Client: How does a small binder grip a surface that mixes aromatic rings and small glycines with charged side chains? It has to cover the oily patches without burying an unpaired charge. My target is glutathione S-transferase from Nitrospira.

Target sequence: MPYLVDGNRGICDVTDFGQEVAHYVDRRDRLNLFPKGFDGLQLILSRYVENDLESVGFKVNDTYVIPTRPLIERTMLIRHKERKFGRGCVQEWTSHRRYLRAQFAELLKPIDDMLAASPFLLTDRSLFVDYNLYGVLGNYLFNGKIKLPNLKRLRRWHQAMNTKQ

My starting minibinder, 64 residues long: MEYVLKMRVDNGSEIEVDLEEEDEEAVLEAAAAAMPPLSSASDFEQFRFFLKLAPMLRAILRRR

Co-folded model of the target and the binder:
Amino acid sequence: MPYLVDGNRGICDVTDFGQEVAHYVDRRDRLNLFPKGFDGLQLILSRYVENDLESVGFKVNDTYVIPTRPLIERTMLIRHKERKFGRGCVQEWTSHRRYLRAQFAELLKPIDDMLAASPFLLTDRSLFVDYNLYGVLGNYLFNGKIKLPNLKRLRRWHQAMNTKQ
Amino acid sequence: MEYVLKMRVDNGSEIEVDLEEEDEEAVLEAAAAAMPPLSSASDFEQFRFFLKLAPMLRAILRRR
């Protein structure tokens, strides 16, 4: 598992969402990423981002990452995915990348709509869920072959997240 | 204080990213070049989690 190092202390996140390490940094540096009154909204949105959005995003990314690996690793990774998603799934995803990217964009449309009401997902400043989405998008964009969907408010938000706020 | 994100793979090697390095492109290039030999599906899934956490934590730390 990935772990955060702060001096001689290691912080391991036991969840897929990165909340434990985010809480650690938030407490240490007093960033107020988890303000009172937003816990339920952040939980709901984080589940949408980590489950609904990521479930489409990983398929696209897999089609770019798996072919970069040596043949032995590719075979192992393809079999791993087939045990979960069915025989031929990686080839199917590869053949339908355009469709999967469109699905990903559709899932981001409600998020783009939220950004009409505020410059960040929930308020006028970034909270944990903004960083949660930013990380999921970072993983989606990692290979350099994929661009953000053409959603103007989302792209503006992403540019803001690339810089100090 | 200096934050580092680390990951150990099944063959015992370790990758790391200096979360406070200001050159974002250098960090991404180093992480891509450091993609470990993947002896297991678990290593692959952990590396994907690493690629999500790194940009998240770097962005959080920029707020300081």

Consultant: Its second helix supplies most of the contacts, while its first strand pairs with a target strand. Every structure and binding change we discuss is computed, not measured. Each step makes swaps in the binder, starting from the best design so far, which we call the reference.

Client: The first step combines P37->I, A41->I and I60->E. P37 grazes the target's R69 and E73, A41 rests on its H80, and I60, late in the second helix, meets its V25, L33 and Y131. Is this predicted to be a weaker binder?

Consultant: Yes, weaker. I37 has no stable contact, and I41 still meets target H80. E60 keeps target L33 and Y131 but loses V25. A carboxylate among those oily groups probably costs something, though the swaps can't be judged separately.

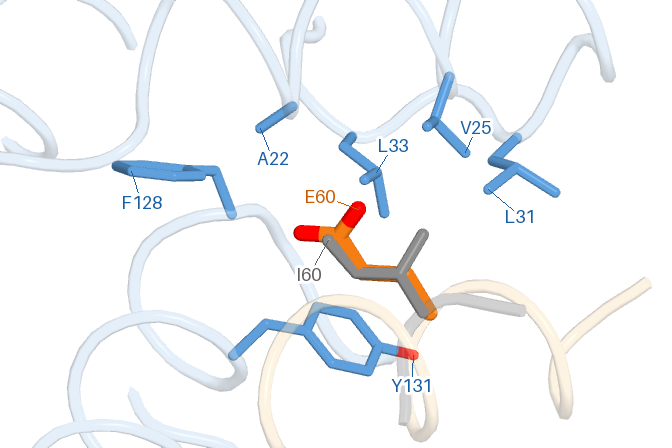
I60->E near target V25, L33 and Y131, with the old side chain gray, the new one orange and target residues blue. In every panel, a dashed line is a polar contact in that particular model; the discussion ignores those that don't recur across predictions.

Client: P55, in the second helix, lies against the target's Y134 and G138. Rate P55->F: does it help, hurt or do nothing?

Consultant: It helps predicted binding, and this design becomes the reference. F55 keeps both contacts and reaches target F142. Glycine has no side chain, so G138 plausibly leaves room for a ring between the target's aromatics. Removing a mid-helix proline may also help the backbone.

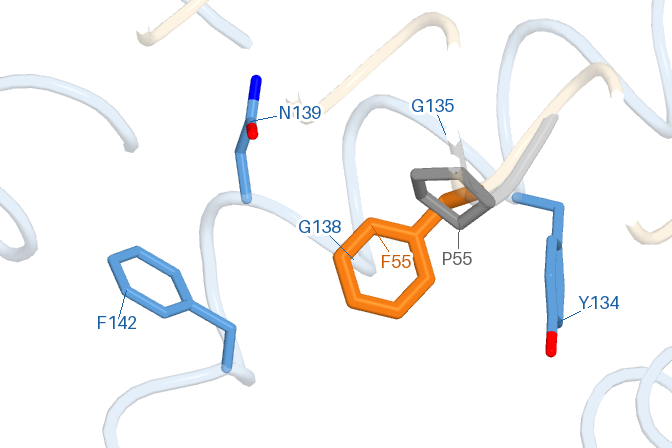
P55->F beside target Y134, G138 and F142.

Client: L57, on the same helix, touches target V21. Where does L57->Y stand relative to the reference?

Consultant: Behind it in predicted binding. Y57 keeps that contact and hydrogen-bonds to target D13 and the backbone of G18. Those bonds may not repay the cost of stripping water from polar groups and fitting a larger ring.

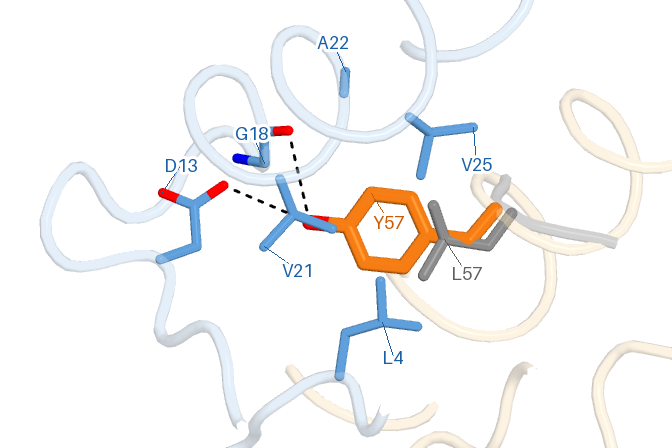
L57->Y near target D13, G18 and V21.

Client: E2, in the binder's opening loop, only brushes target V5, D6 and G7. Does E2->K weaken binding?

Consultant: No, predicted binding is about unchanged, so the reference stays. K2 is just as loosely placed, which probably explains why reversing the charge matters little.

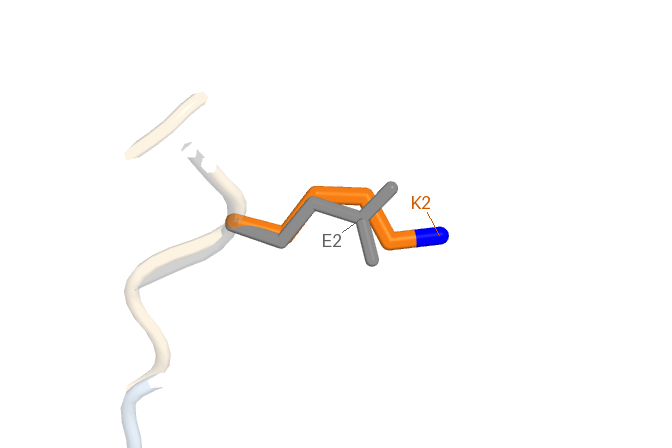
E2->K, with no target residue close enough to draw.

Client: How would you rate L51->F, F55->L and L57->Y together? On the second helix, L51 touches target F142, F55 spans target Y134, G138 and F142, and L57 meets target V21.

Consultant: They hurt in the prediction. F51 adds target G138, and Y57 again bonds to target D13 and G18, but L55 loses both aromatic partners. That loss is a plausible cause, although L57->Y is also unfavorable alone.

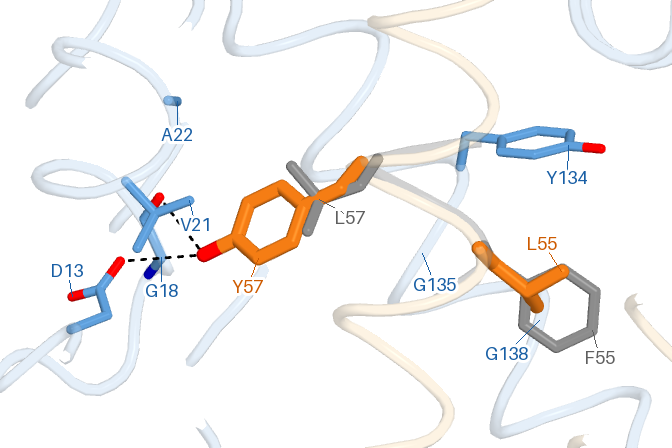
F55->L and L57->Y, with target D13, G18, V21, Y134 and G138.

Client: R8, on the first strand, is at the fringe of target M1 and Y3. Where does R8->D land?

Consultant: Behind the reference in modelled binding. D8 is equally peripheral, so the contacts don't explain it. Aspartate's generally poor fit in strands is one possibility.

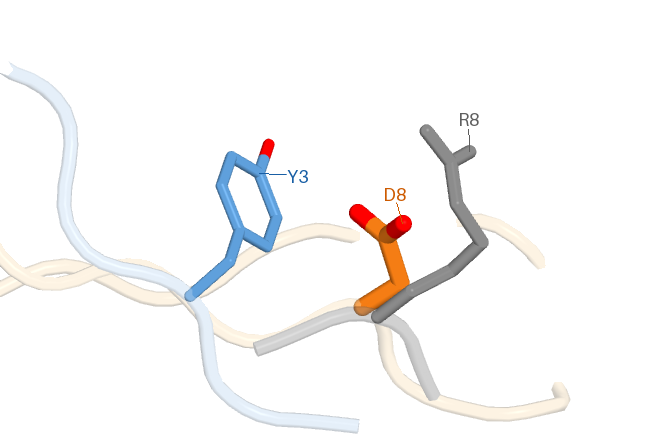
R8->D near target Y3.

Client: Take K6->Y, M35->W and F55->E. K6 pairs its backbone with target Y3 and leans on Y3 and V5. M35, in the first helix, meets target V65 and R69, and F55 lies between target Y134 and F142. Is binding expected to weaken?

Consultant: Yes. Y6 preserves the strand contacts and W35 adds target F142, but E55 loses that ring. I suspect a charge suits this nonpolar patch poorly, though nothing isolates that swap.

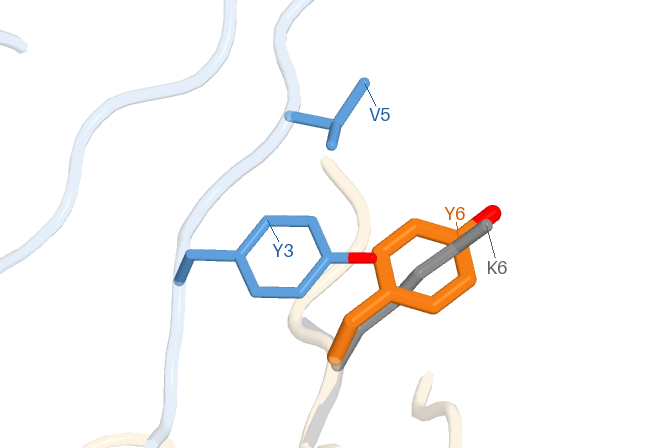
K6->Y beside target Y3 and V5.

Client: F50, in the second helix, rests on target P2. Is F50->V helpful, harmful or neutral?

Consultant: Harmful to predicted binding. V50 still touches that proline but probably covers it less well than a flat ring does. Valine is also less comfortable in a helix.

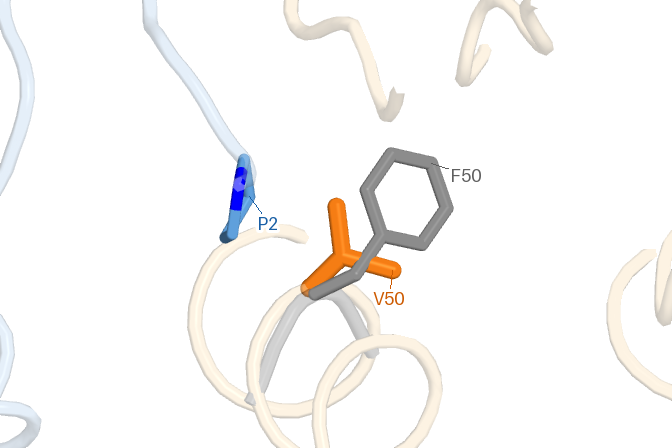
F50->V beside target P2.

Client: The binder's terminal R64 lies against target D29 and makes a backbone hydrogen bond to target K164. How does R64->K compare with the reference?

Consultant: It is predicted to fall behind. K64 forms a salt bridge with target D29, but the bond to K164 disappears, as does one between binder R63 and target S126. The new ion pair may be worth less than the network it disturbs.

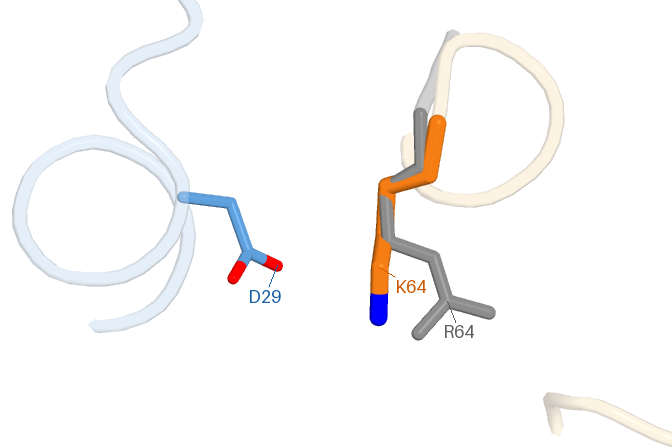
R64->K beside target D29.

Client: Back to E2, at the edge of target V5, D6 and G7. Does E2->D make a weaker binder?

Consultant: No, computed binding is about the same, and the reference keeps E2. The shorter acid skims the same residues, suggesting again that this side chain contributes little.

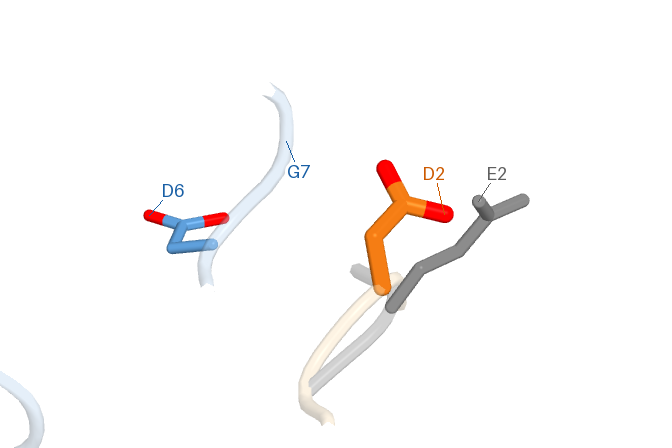
E2->D near target D6 and G7.

Client: Rate S40->P, F49->M and L53->A. S40, in the loop between the helices, grazes target M76. In the second helix, F49 sits against target P2, D13 and D16, while L53 skims target P2, G18 and V21.

Consultant: The set hurts predicted binding. Neither P40 nor A53 holds a contact, and M49 keeps only target P2. Reduced packing or a stiffer loop could be responsible.

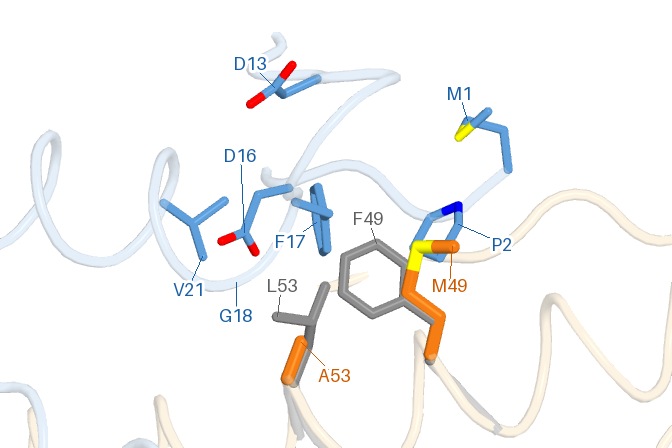
F49->M and L53->A near target P2, D13, D16, G18 and V21.

Client: Where do F49->H, F50->Q and L61->M leave us? Both rings touch target P2, F49 also reaches target D13 and D16, and L61, near the helix's end, brushes target V25 and D29.

Consultant: Far behind the reference, by prediction. H49 and Q50 still touch target P2, H49 keeps target D16, and M61 settles on target V25. Making two neighboring hydrophobic groups polar probably weakens the cover over that proline, but their individual shares are unknown.

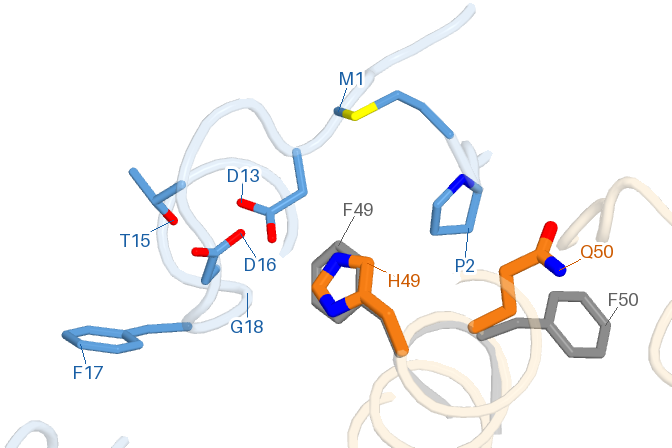
F49->H and F50->Q near target P2, D13 and D16.

Client: R48, in the second helix, touches target F58, forms a salt bridge with D62, sits near the like-charged K81 and bonds through its backbone to N139. Does R48->L weaken binding?

Consultant: No, it is predicted to stay about level, so the reference holds. L48 retains only the backbone bond. Losing an attraction and a repulsion together may roughly cancel out.

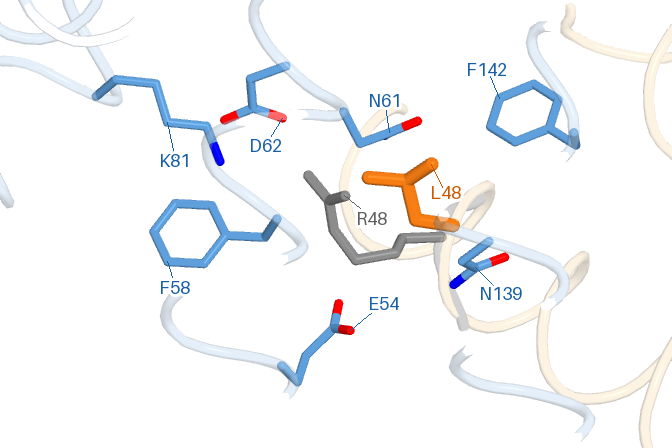
R48->L among target F58, D62, K81 and N139.

Client: What is your rating for K6->Y, E45->A and M56->W? K6 lies along target Y3 and V5. In the second helix, E45 hydrogen-bonds to target H80 and pairs with K81, while M56 nestles against target G18, F128 and Y131.

Consultant: They hurt predicted binding badly. Y6 keeps the strand pairing, A45 loses both polar partners, and W56 adds target A22 and G135. The lost charge pair, crowding by tryptophan, or both could explain it. Touching more residues need not mean fitting better.

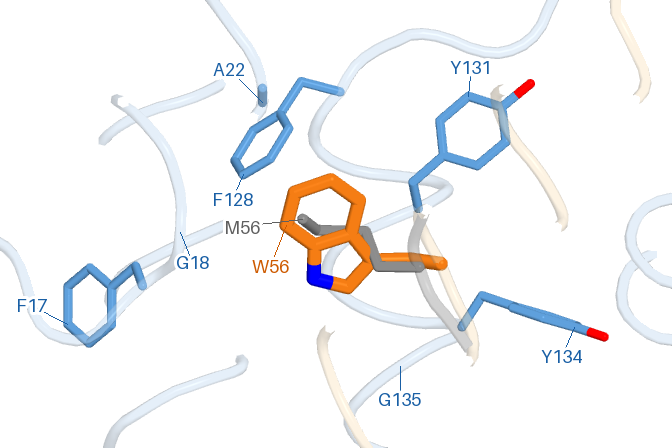
M56->W among target G18, A22, F128, Y131 and G135.

Client: Consider P36->E, P37->Y and F49->I. At the end of the first helix, P36 bonds through its backbone to target R69, and P37 grazes target R69 and E73. F49 meets target P2, D13 and D16. Where does this variant stand?

Consultant: Ahead in predicted binding, so all three swaps enter the reference. E36 forms a salt bridge with target R69, Y37 has no lasting contact, and I49 keeps target P2. Binder L28 and A31 now reach target F142, while binder M35 trades its packing for a backbone bond to target R69. The ion pair or a resettled first helix may be the reason, but no single swap can take the credit.

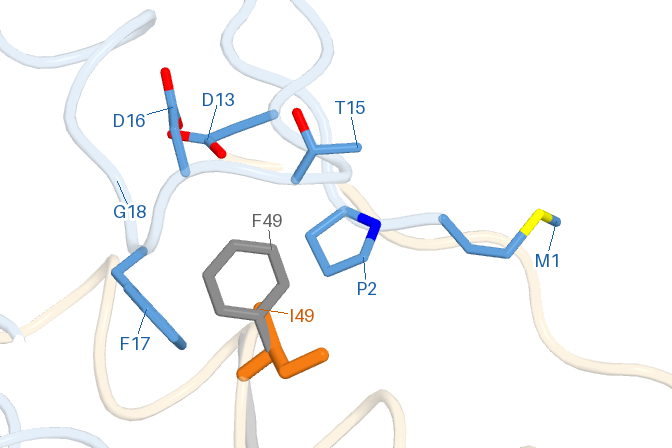
F49->I near target P2, D13 and D16.

Client: Do E2->R, V4->E and A41->M weaken that reference? E2 skims target V5, D6 and G7, V4 pairs backbones with target V5, and A41 rests on target H80.

Consultant: Yes, predicted binding is weaker. R2 stays peripheral, E4 keeps the backbone bond, and M41 adds target M76 and L77. The contacts show no clear cause, though losing a strand-favoring valine may matter.

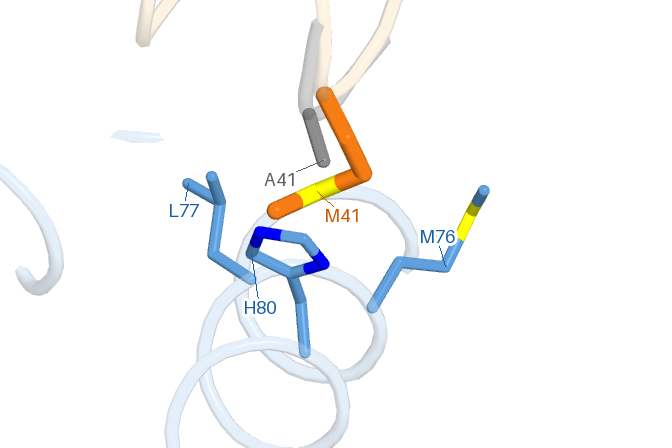
A41->M beside target M76, L77 and H80.

Client: Which design comes out best overall?

Consultant: The one carrying P55->F plus P36->E, P37->Y and F49->I. It is predicted to bind far better than the start, and its interface is modelled with confidence.

Its sequence: MEYVLKMRVDNGSEIEVDLEEEDEEAVLEAAAAAMEYLSSASDFEQFRIFLKLAFMLRAILRRR

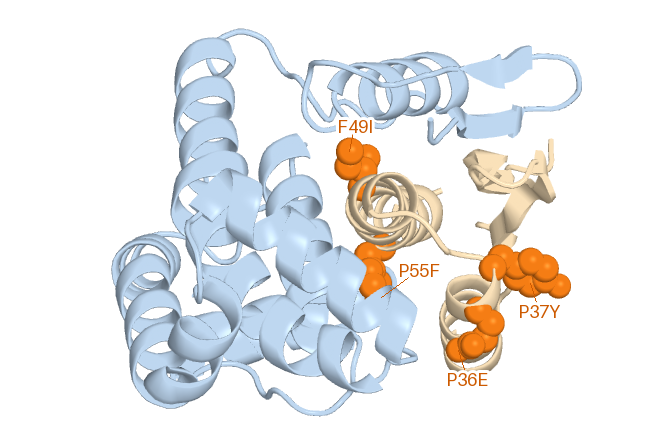
The final complex, with the target pale blue, the binder pale orange and side chains that differ from the start as orange spheres.

Client: So what does this target want from a binder?

Consultant: The predictions favor a hydrophobic helix face with polar contacts around it. The clearest preferences are phenylalanine at binder position 55, over the target's Y134, G138 and F142, phenylalanine at 50 against its P2, and leucine rather than tyrosine at 57 against its V21. Binder I49, L51, M56 and I60 complete that face, though the evidence for them comes only from combined swaps.

Around it, the favored design pairs binder E36 with target R69, binder E45 with target K81, and binder K52 with target E50. It also keeps the hydrogen-bonding arginines at 62 to 64 and the backbone pairing at 4 and 6. Position 2 tolerates either charge, and 48 tolerates leucine.

The predictions argue against making the hydrophobic face polar, placing acids in the first strand, or adding bulk just to collect contacts.